The surface that this nanobody covered on a Vibrio YhcH/YjgK/YiaL family protein was built mainly of strands and loops. The strands presented nonpolar side chains, while the neighbouring loops carried many polar and charged groups, including exposed glutamates. Nothing was measured: all structures and effects on binding came from computational prediction.

Target sequence: MFFGNVERLEWSSILPKHFIEYIKQAQHIAESNENGRYDIDGDKVFCVIMTPETEPREERKTEIHRDYLDIQLILEGEETFGYSIETPQALLDKPEYTNDVLLFNEVGNESFISLRRGDFIIFYPGESHRPQCATKEPMMVRKLVVKVHRDLI

Starting nanobody sequence: QVQLQESGGGLVQAGGSLRLSCTTSGFIHRLDTISWFRQAPGEEREFVGAINIQINITYYADSVKGRFTISRDNAKNTFYLQMNSLKTEDTAVYYCAAVKGIYWEAVDPDFVDYWGQGTQVTVSS

Here is the predicted structure of the unmutated complex.
Amino acid sequence: MFFGNVERLEWSSILPKHFIEYIKQAQHIAESNENGRYDIDGDKVFCVIMTPETEPREERKTEIHRDYLDIQLILEGEETFGYSIETPQALLDKPEYTNDVLLFNEVGNESFISLRRGDFIIFYPGESHRPQCATKEPMMVRKLVVKVHRDLI
Amino acid sequence: QVQLQESGGGLVQAGGSLRLSCTTSGFIHRLDTISWFRQAPGEEREFVGAINIQINITYYADSVKGRFTISRDNAKNTFYLQMNSLKTEDTAVYYCAAVKGIYWEAVDPDFVDYWGQGTQVTVSS
């Protein structure tokens, strides 16, 4: 898990340079395009631009991915994420993830972080995260998600 | 509350086509995914396909790729499952399902928020 801001990329220098390039490309796409999916490098790297409504955290499910990393960047509004590194090994070892997603309700030692415009967060394969939590009241949030295949991490 | 109502099931010969409809009502603006599942007698519910409402991306189970297509009519709040090249193993009760939140890749029936009542599809040889 990595937390940064697009106005302070000098503080993100530990990230691979191609992650920074993907973030910049996705930002440019979002400035000129409607919600949807846009390929950056075939099916290995793509971004999704969306405007979901946040919900109370008690109504949200947690998720993990196996094959793709998430870079989530807030464009407008505010979104709180739950996260944990205590993903149960039994979930990591499940033989099948439908569409690279496994959902579950509870994870141990969950922490919460609130993101605003320009903030981004990175979740690696196997890292538990609970997206779309309301910080205060439910609200519309515009965001992009860059998916990076594990072969390019 | 969200309500889902399937229609368009029936008897069809193998190789034929059928279009199912899922009409949605209620607080549908909080939905992110509409999915189709099916259940043959004595079997578990099986994922067929889904559409993410936010980004208009469709996804299909391998067993139906190339034969089934999901589409939508926003004016009618209706989602369609176009089933072509039907096989006898496609015989099942077909369910429309809805998921709240961005689970655009999530197809686990245990996390479905709303189910329709189902419509029977029977494919004869």

Residues were numbered sequentially along each chain, without an antibody numbering scheme. Each candidate was made from, and compared with, the best design so far, called the reference. All mutations were in the binder's three complementarity-determining regions (CDRs).

## Candidate 1

Gln54Phe + Tyr59Lys + Tyr103Asn altered CDR2 and CDR3. Gln54 had rested on target Pro52, Tyr59 had grazed target Asn99, and Tyr103 had lain against target Leu103. The resulting complex was predicted to be looser than that of the starting design, which remained the reference. The binder could not be placed reliably, so the loss could not be traced to any one contact or mutation.

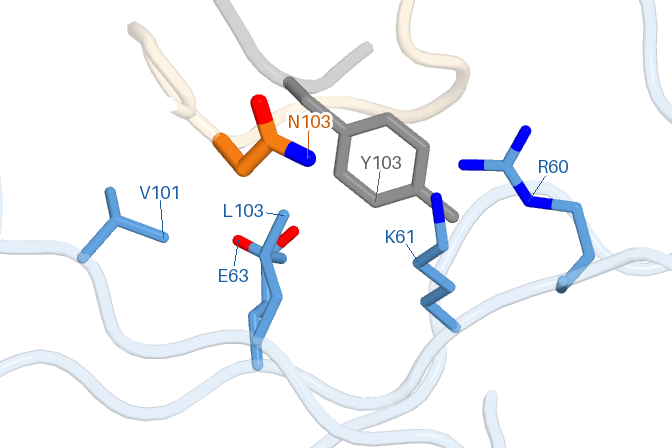
Tyr103Asn is shown with the old side chain in gray, the new one in orange, and target residues including Val101 and Leu103 in blue. Only one of the repeated predictions is pictured each time, with dashes for its possible hydrogen bonds; the text goes by what most predictions agree on, which may be fewer bonds.

## Candidate 2

Trp104Phe reduced the size of a CDR3 aromatic residue that lay on target Val48. In this variant the modelled interaction was strengthened, and it became the reference. The binder shifted, and Phe104 reached both Phe46 and Val48 of the target, while a backbone hydrogen bond to target Asn99 passed from binder Glu105 to Ala106. The smaller ring probably fitted this nonpolar strand surface more closely.

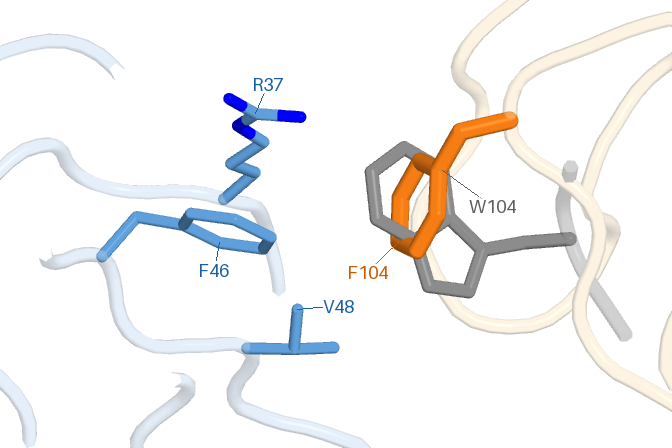
Trp104Phe is shown by target Arg37, Phe46 and Val48, with the old binder laid onto the new pose.

## Candidate 3

Glu105His replaced a CDR3 acid that touched target Asn99. The mutation greatly weakened predicted affinity and was dropped. His105 formed a hydrogen bond to target Glu63 and met target Val101 and Leu103, but the binder moved, and its Gln54 and Ile102 both left target Met50. The local gains may have come at the cost of a poorer fit elsewhere.

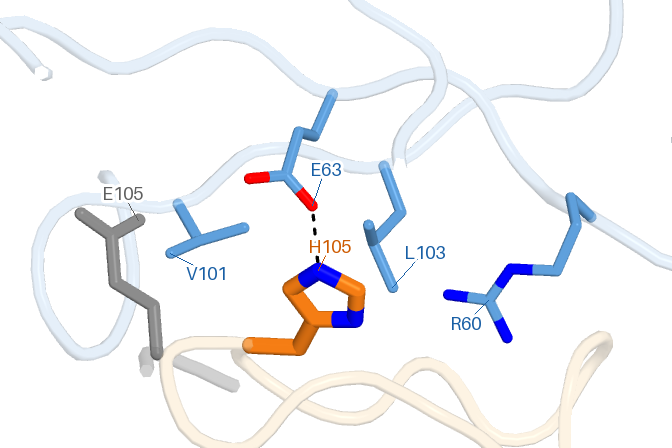
Glu105His is shown by target Glu63, Val101 and Leu103, with the old binder superposed on the new pose.

## Candidate 4

Arg30Phe + Tyr103Leu + Asp108Pro changed CDR1 and CDR3. Arg30 and Asp108 had formed salt bridges with target Glu53 and Lys94, respectively, and Tyr103 had covered target Val101 and Leu103. The computed effect on binding was strongly negative, and the reference stood. Phe30 still lay along target Glu53 and Glu55, binder Leu103 reached only target Val101, and Pro108 met target Thr98. Losing the salt bridges was a plausible cost, although the mutations were not separated.

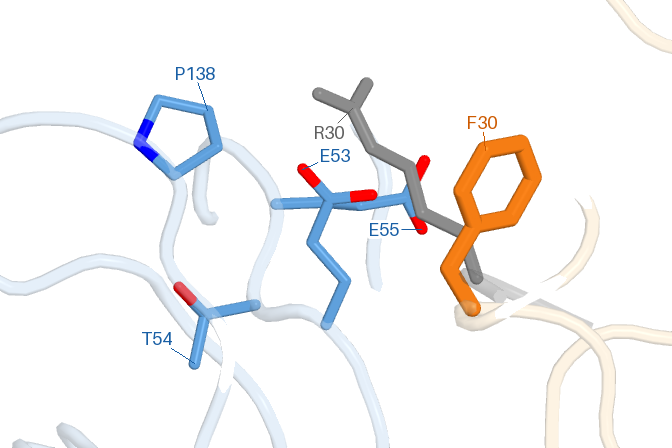
Arg30Phe is shown beside target Glu53, Thr54, Glu55 and Pro138.

## Candidate 5

Asp32Lys + Ile102Val + Phe111His reversed a CDR1 charge and altered two nonpolar CDR3 residues. Asp32 had only brushed target Met50, Arg60 and Gln132, and Ile102 had contacted that same methionine. Phe111 had rested on target Leu103, its backbone hydrogen-bonded to target Lys61. The complex was expected to be much looser than with the reference, and the set was discarded. No dependable pose emerged, so repulsion between Lys32 and target Arg60 remained only a possibility.

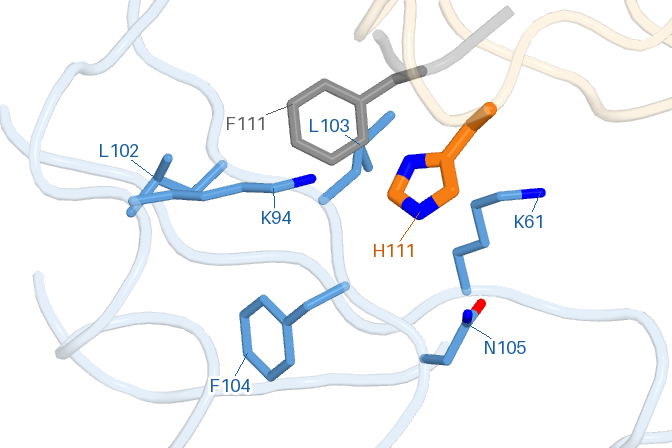
Phe111His is shown with target residues including Lys61, Leu103 and Phe104.

## Candidate 6

Gly101Val added a side chain at a CDR3 position that had made no consistent contact. The predicted interaction was strengthened in this variant, and the mutation was carried forward. In a shifted pose, the valine lay against target Pro52 and Gln132, and its backbone formed a hydrogen bond to target Arg60. Binder Ile102 moved from target Met50 to target Leu103. Valine may have filled vacant space or restricted a flexible loop.

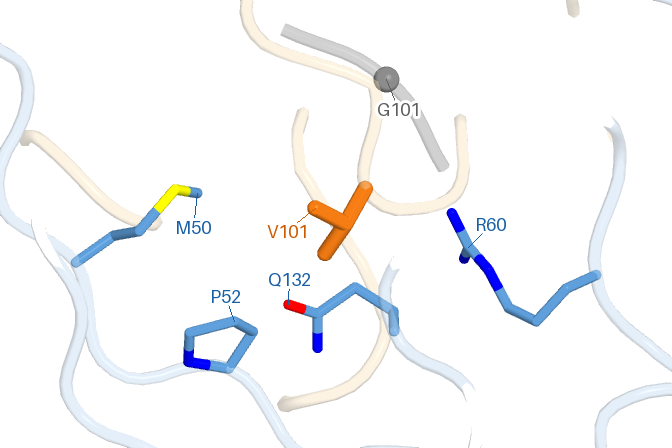
Gly101Val is shown among target Met50, Pro52, Arg60 and Gln132, with the old binder laid onto the new pose.

## Candidate 7

Phe111Tyr added a hydroxyl to the CDR3 ring that contacted target Thr98 and Leu103. It left predicted affinity essentially as it was, and the reference was kept. Tyrosine retained both partners, although contacts elsewhere in the loop rearranged. The hydroxyl apparently offered little that the ring did not already supply.

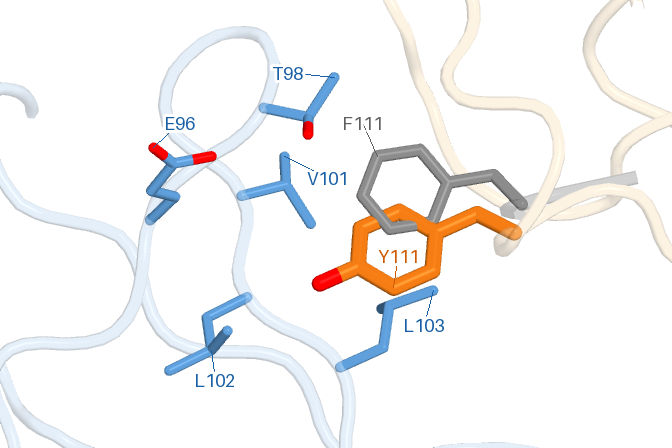
Phe111Tyr is shown with target residues including Thr98, Leu102 and Leu103.

## Candidate 8

His29Lys + Arg30Tyr + Tyr103Asn combined adjacent CDR1 mutations with one in CDR3. His29 had shared a backbone hydrogen bond with target Glu53 and touched target Met140, Arg30 had paired with the charge of that glutamate, and Tyr103 had lain on target Met50. The modelled effect on binding was strongly negative, and none was kept.

The binder shifted, Lys29 took over the salt bridge without the backbone bond, and Tyr30 stayed against target Glu53 and Glu55. Asn103 scarcely reached the target. Loss of the backbone pairing or of the ring at binder position 103 could each have contributed.

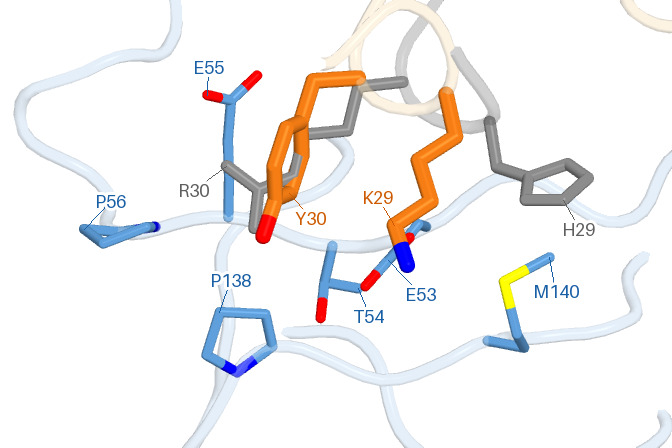
Arg30Tyr and His29Lys are shown near target Glu53, Glu55, Pro138 and Met140.

## Candidate 9

Lys100Ile replaced a CDR3 lysine that formed salt bridges with target Glu55 and Glu59 and a hydrogen bond to the latter's backbone. The complex was predicted to be far looser than with the reference, so lysine stayed. No trustworthy arrangement of the chains was obtained. Isoleucine offers neither charge nor a side-chain hydrogen bond donor, and it probably left this acidic patch without a partner.

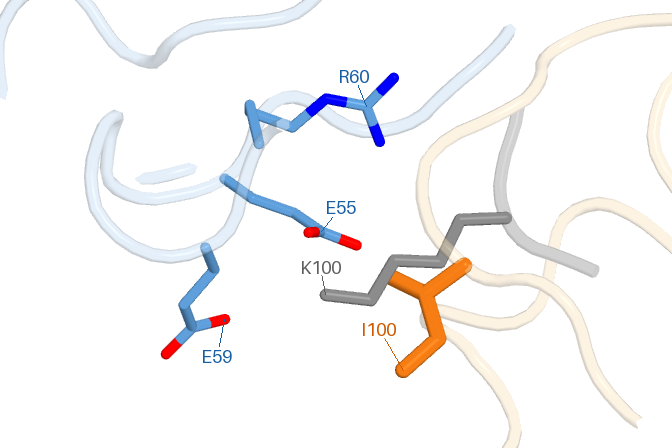
Lys100Ile is shown with target Glu55, Glu59 and Arg60.

## Candidate 10

Asp32Met + Ala106Gly + Phe111Tyr involved CDR1 and CDR3. Asp32 had lacked a steady partner, Ala106 had grazed target Asn99, and Phe111 had contacted target Thr98 and Leu103. In this variant the computed interaction was strengthened, and all three mutations entered the reference.

Met32 settled on target Met50 and Pro52, the Gly106 backbone formed a hydrogen bond to target Asn99, and Tyr111 lay on target Leu102 and Leu103. Binder Val101 moved onto target Val101 and Leu103, and binder Lys100 lost its salt bridge to target Glu59. Since Phe111Tyr alone had been neutral, the gain probably involved the nonpolar reach of methionine, the backbone freedom of glycine, or both.

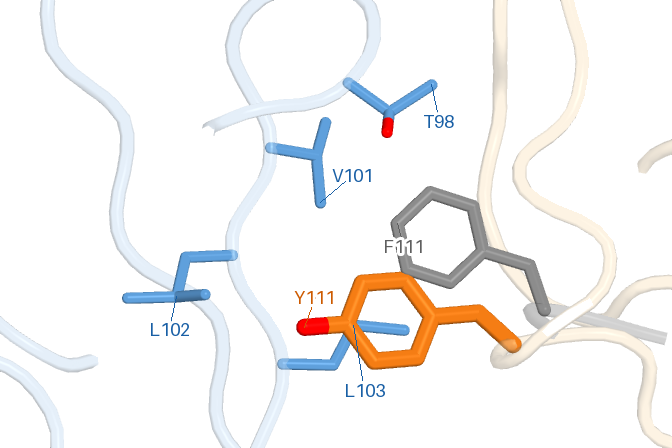
Phe111Tyr is shown beside target Thr98, Val101, Leu102 and Leu103.

## Candidate 11

Arg30Tyr, now alone, replaced the CDR1 arginine that lay along target Glu53, Glu55 and Pro138 and formed a salt bridge with the first. Predicted affinity was left about the same, and the reference stood. Tyr30 kept contact with both glutamates and retained a backbone hydrogen bond to target Gln132. The charge therefore seemed dispensable in this background, suggesting that this mutation alone did not explain candidate 8.

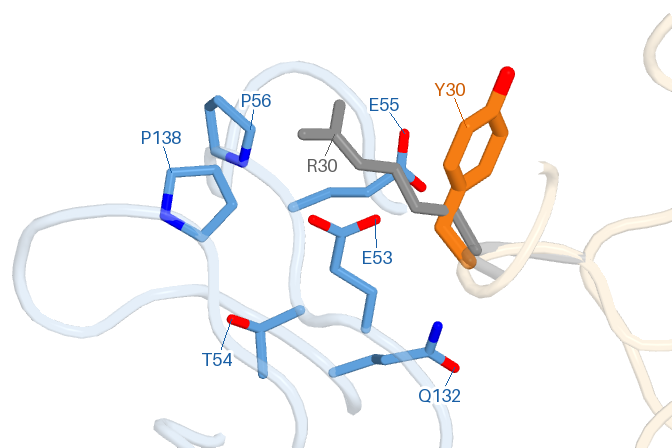
Arg30Tyr is shown with target residues including Glu53, Glu55 and Gln132.

## Candidate 12

Tyr111His put a smaller, more polar ring at the CDR3 position over target Leu102 and Leu103. The expected effect on binding was neutral, and tyrosine was retained. His111 contacted target Val101 and Leu103. Phenylalanine, tyrosine and histidine could all cover that leucine, which may explain why they served similarly.

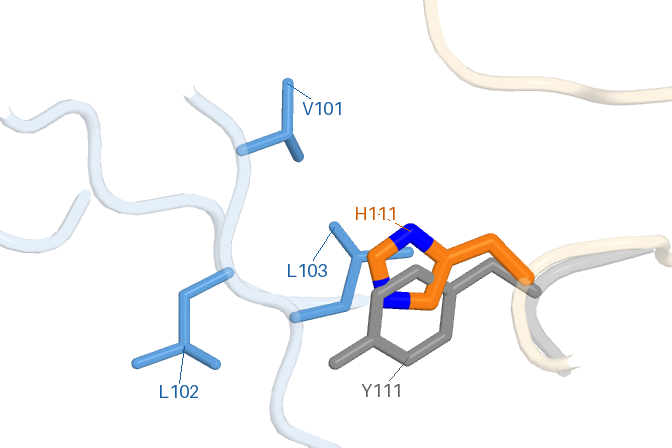
Tyr111His is shown against target Val101, Leu102 and Leu103.

## Candidate 13

His29Ser shortened the CDR1 residue that touched target Met140 and paired with the backbone of target Glu53. The modelled complex was about as tight as that of the reference, which was kept. Serine preserved both interactions, probably because a hydrogen bond between backbones makes few demands on the side chain.

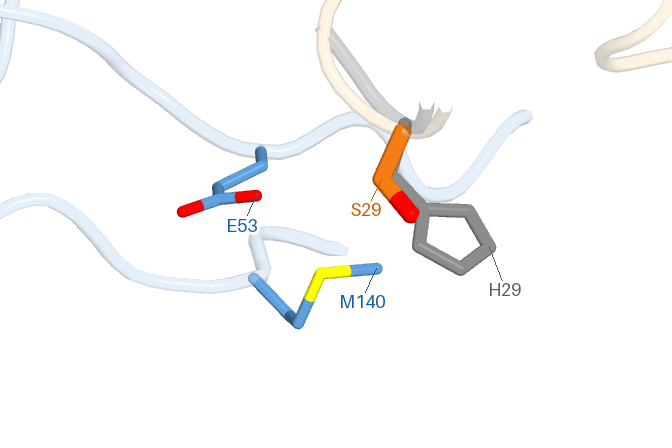
His29Ser is shown with target Glu53 and Met140.

## Candidate 14

His29Arg placed a long, positive side chain at the same site, by target Glu53 and Met140. In this variant the predicted interaction was preserved, and the reference did not change. Arginine made the same contacts as histidine and gained no salt bridge. Placing a positive charge near a glutamate was evidently not enough to help.

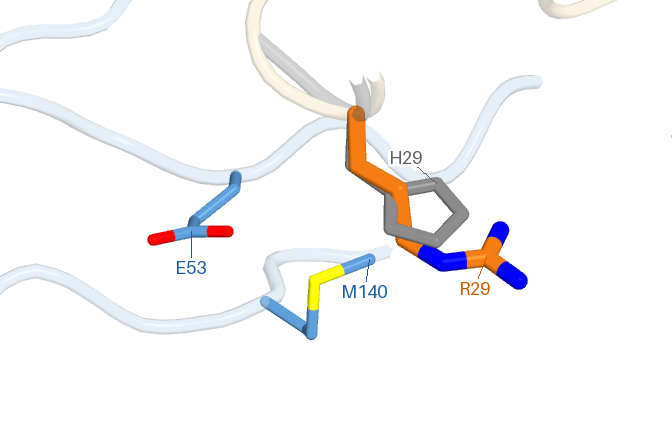
His29Arg is shown beside target Glu53 and Met140.

## Candidate 15

Met32Val + Lys100Arg + Tyr103Ile changed CDR1 and CDR3. Met32 had covered target Met50 and Pro52, Lys100 had engaged target Glu55 and the Glu59 backbone, and Tyr103 had spanned target Thr98, Asn99 and Val101. Together the mutations sharply weakened computed affinity and were rejected.

Val32 hardly reached target Met50, and Ile103 kept only target Asn99. Arg100 preserved the lysine's polar bonds but brought its charge close to target Arg60. Reduced packing and like-charge repulsion were both plausible causes.

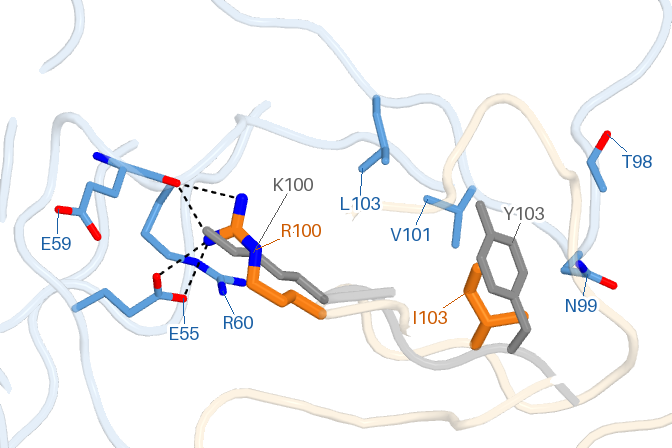
Lys100Arg and Tyr103Ile are shown with target residues including Glu55, Glu59, Arg60 and Asn99.

## Candidate 16

Phe104Leu + Gly106Ala + Tyr111Asp lay wholly within CDR3. Phe104 had rested on target Phe46 and Val48, Gly106 had bonded through its backbone to target Asn99, and Tyr111 had covered target Leu102 and Leu103. The predicted effect on binding was negative, and the reference remained. Leu104 kept only target Phe46, Ala106 lost the hydrogen bond, and Asp111 kept only target Leu103, a nonpolar partner ill suited to a carboxylate. Any of these changes could have contributed.

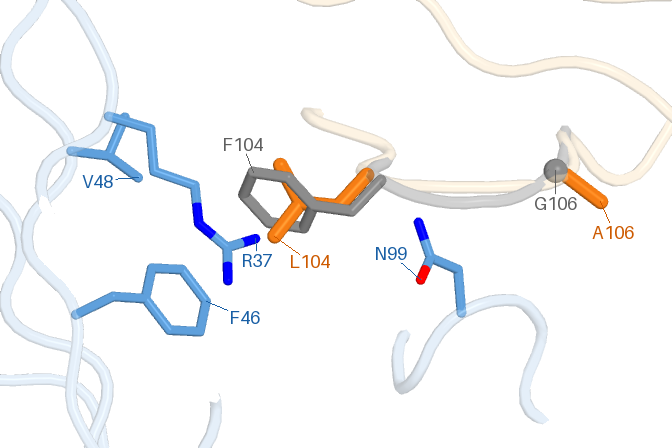
Phe104Leu and Gly106Ala are shown with target Arg37, Phe46, Val48 and Asn99.

## The resulting design

Candidate 10 was the best design overall. It carried Asp32Met + Gly101Val + Trp104Phe + Ala106Gly + Phe111Tyr, had a confidently modelled interface, and was predicted to bind far better than the starting nanobody.

Final sequence: QVQLQESGGGLVQAGGSLRLSCTTSGFIHRLMTISWFRQAPGEEREFVGAINIQINITYYADSVKGRFTISRDNAKNTFYLQMNSLKTEDTAVYYCAAVKVIYFEGVDPDYVDYWGQGTQVTVSS

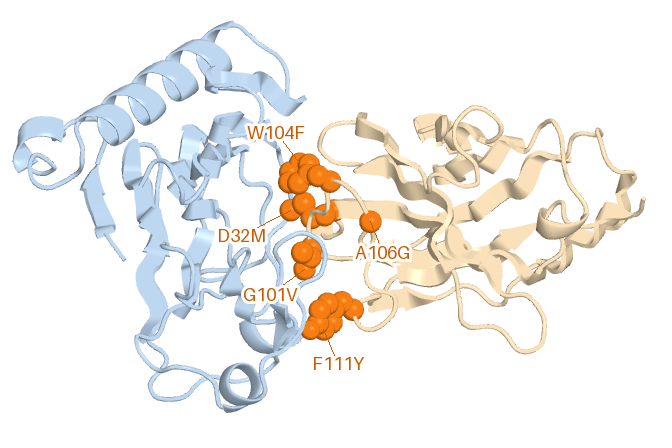
The final complex is shown with the target in pale blue, the binder in pale orange, and side chains that differ from the start as orange spheres.

The predictions favored a binder that covered the target's nonpolar patches with side chains of suitable size. Single mutations supported phenylalanine over tryptophan at binder position 104, against target Phe46 and Val48, and valine over glycine at 101. Methionine at 32, over target Met50 and Pro52, and glycine at 106, beside target Asn99, were favored as part of a combination. Among charged residues, binder Lys100 was the best supported, facing the acidic patch at target Glu55 and Glu59.

Other binder positions allowed more choice: 29 accepted histidine, serine or arginine, 30 accepted arginine or tyrosine, and 111 accepted any of the three rings tried. The predictions argued directly against isoleucine at 100 and histidine at 105. They also favored keeping tyrosine at 103, though less certainly, because every candidate with a smaller residue there fared worse but carried other mutations too.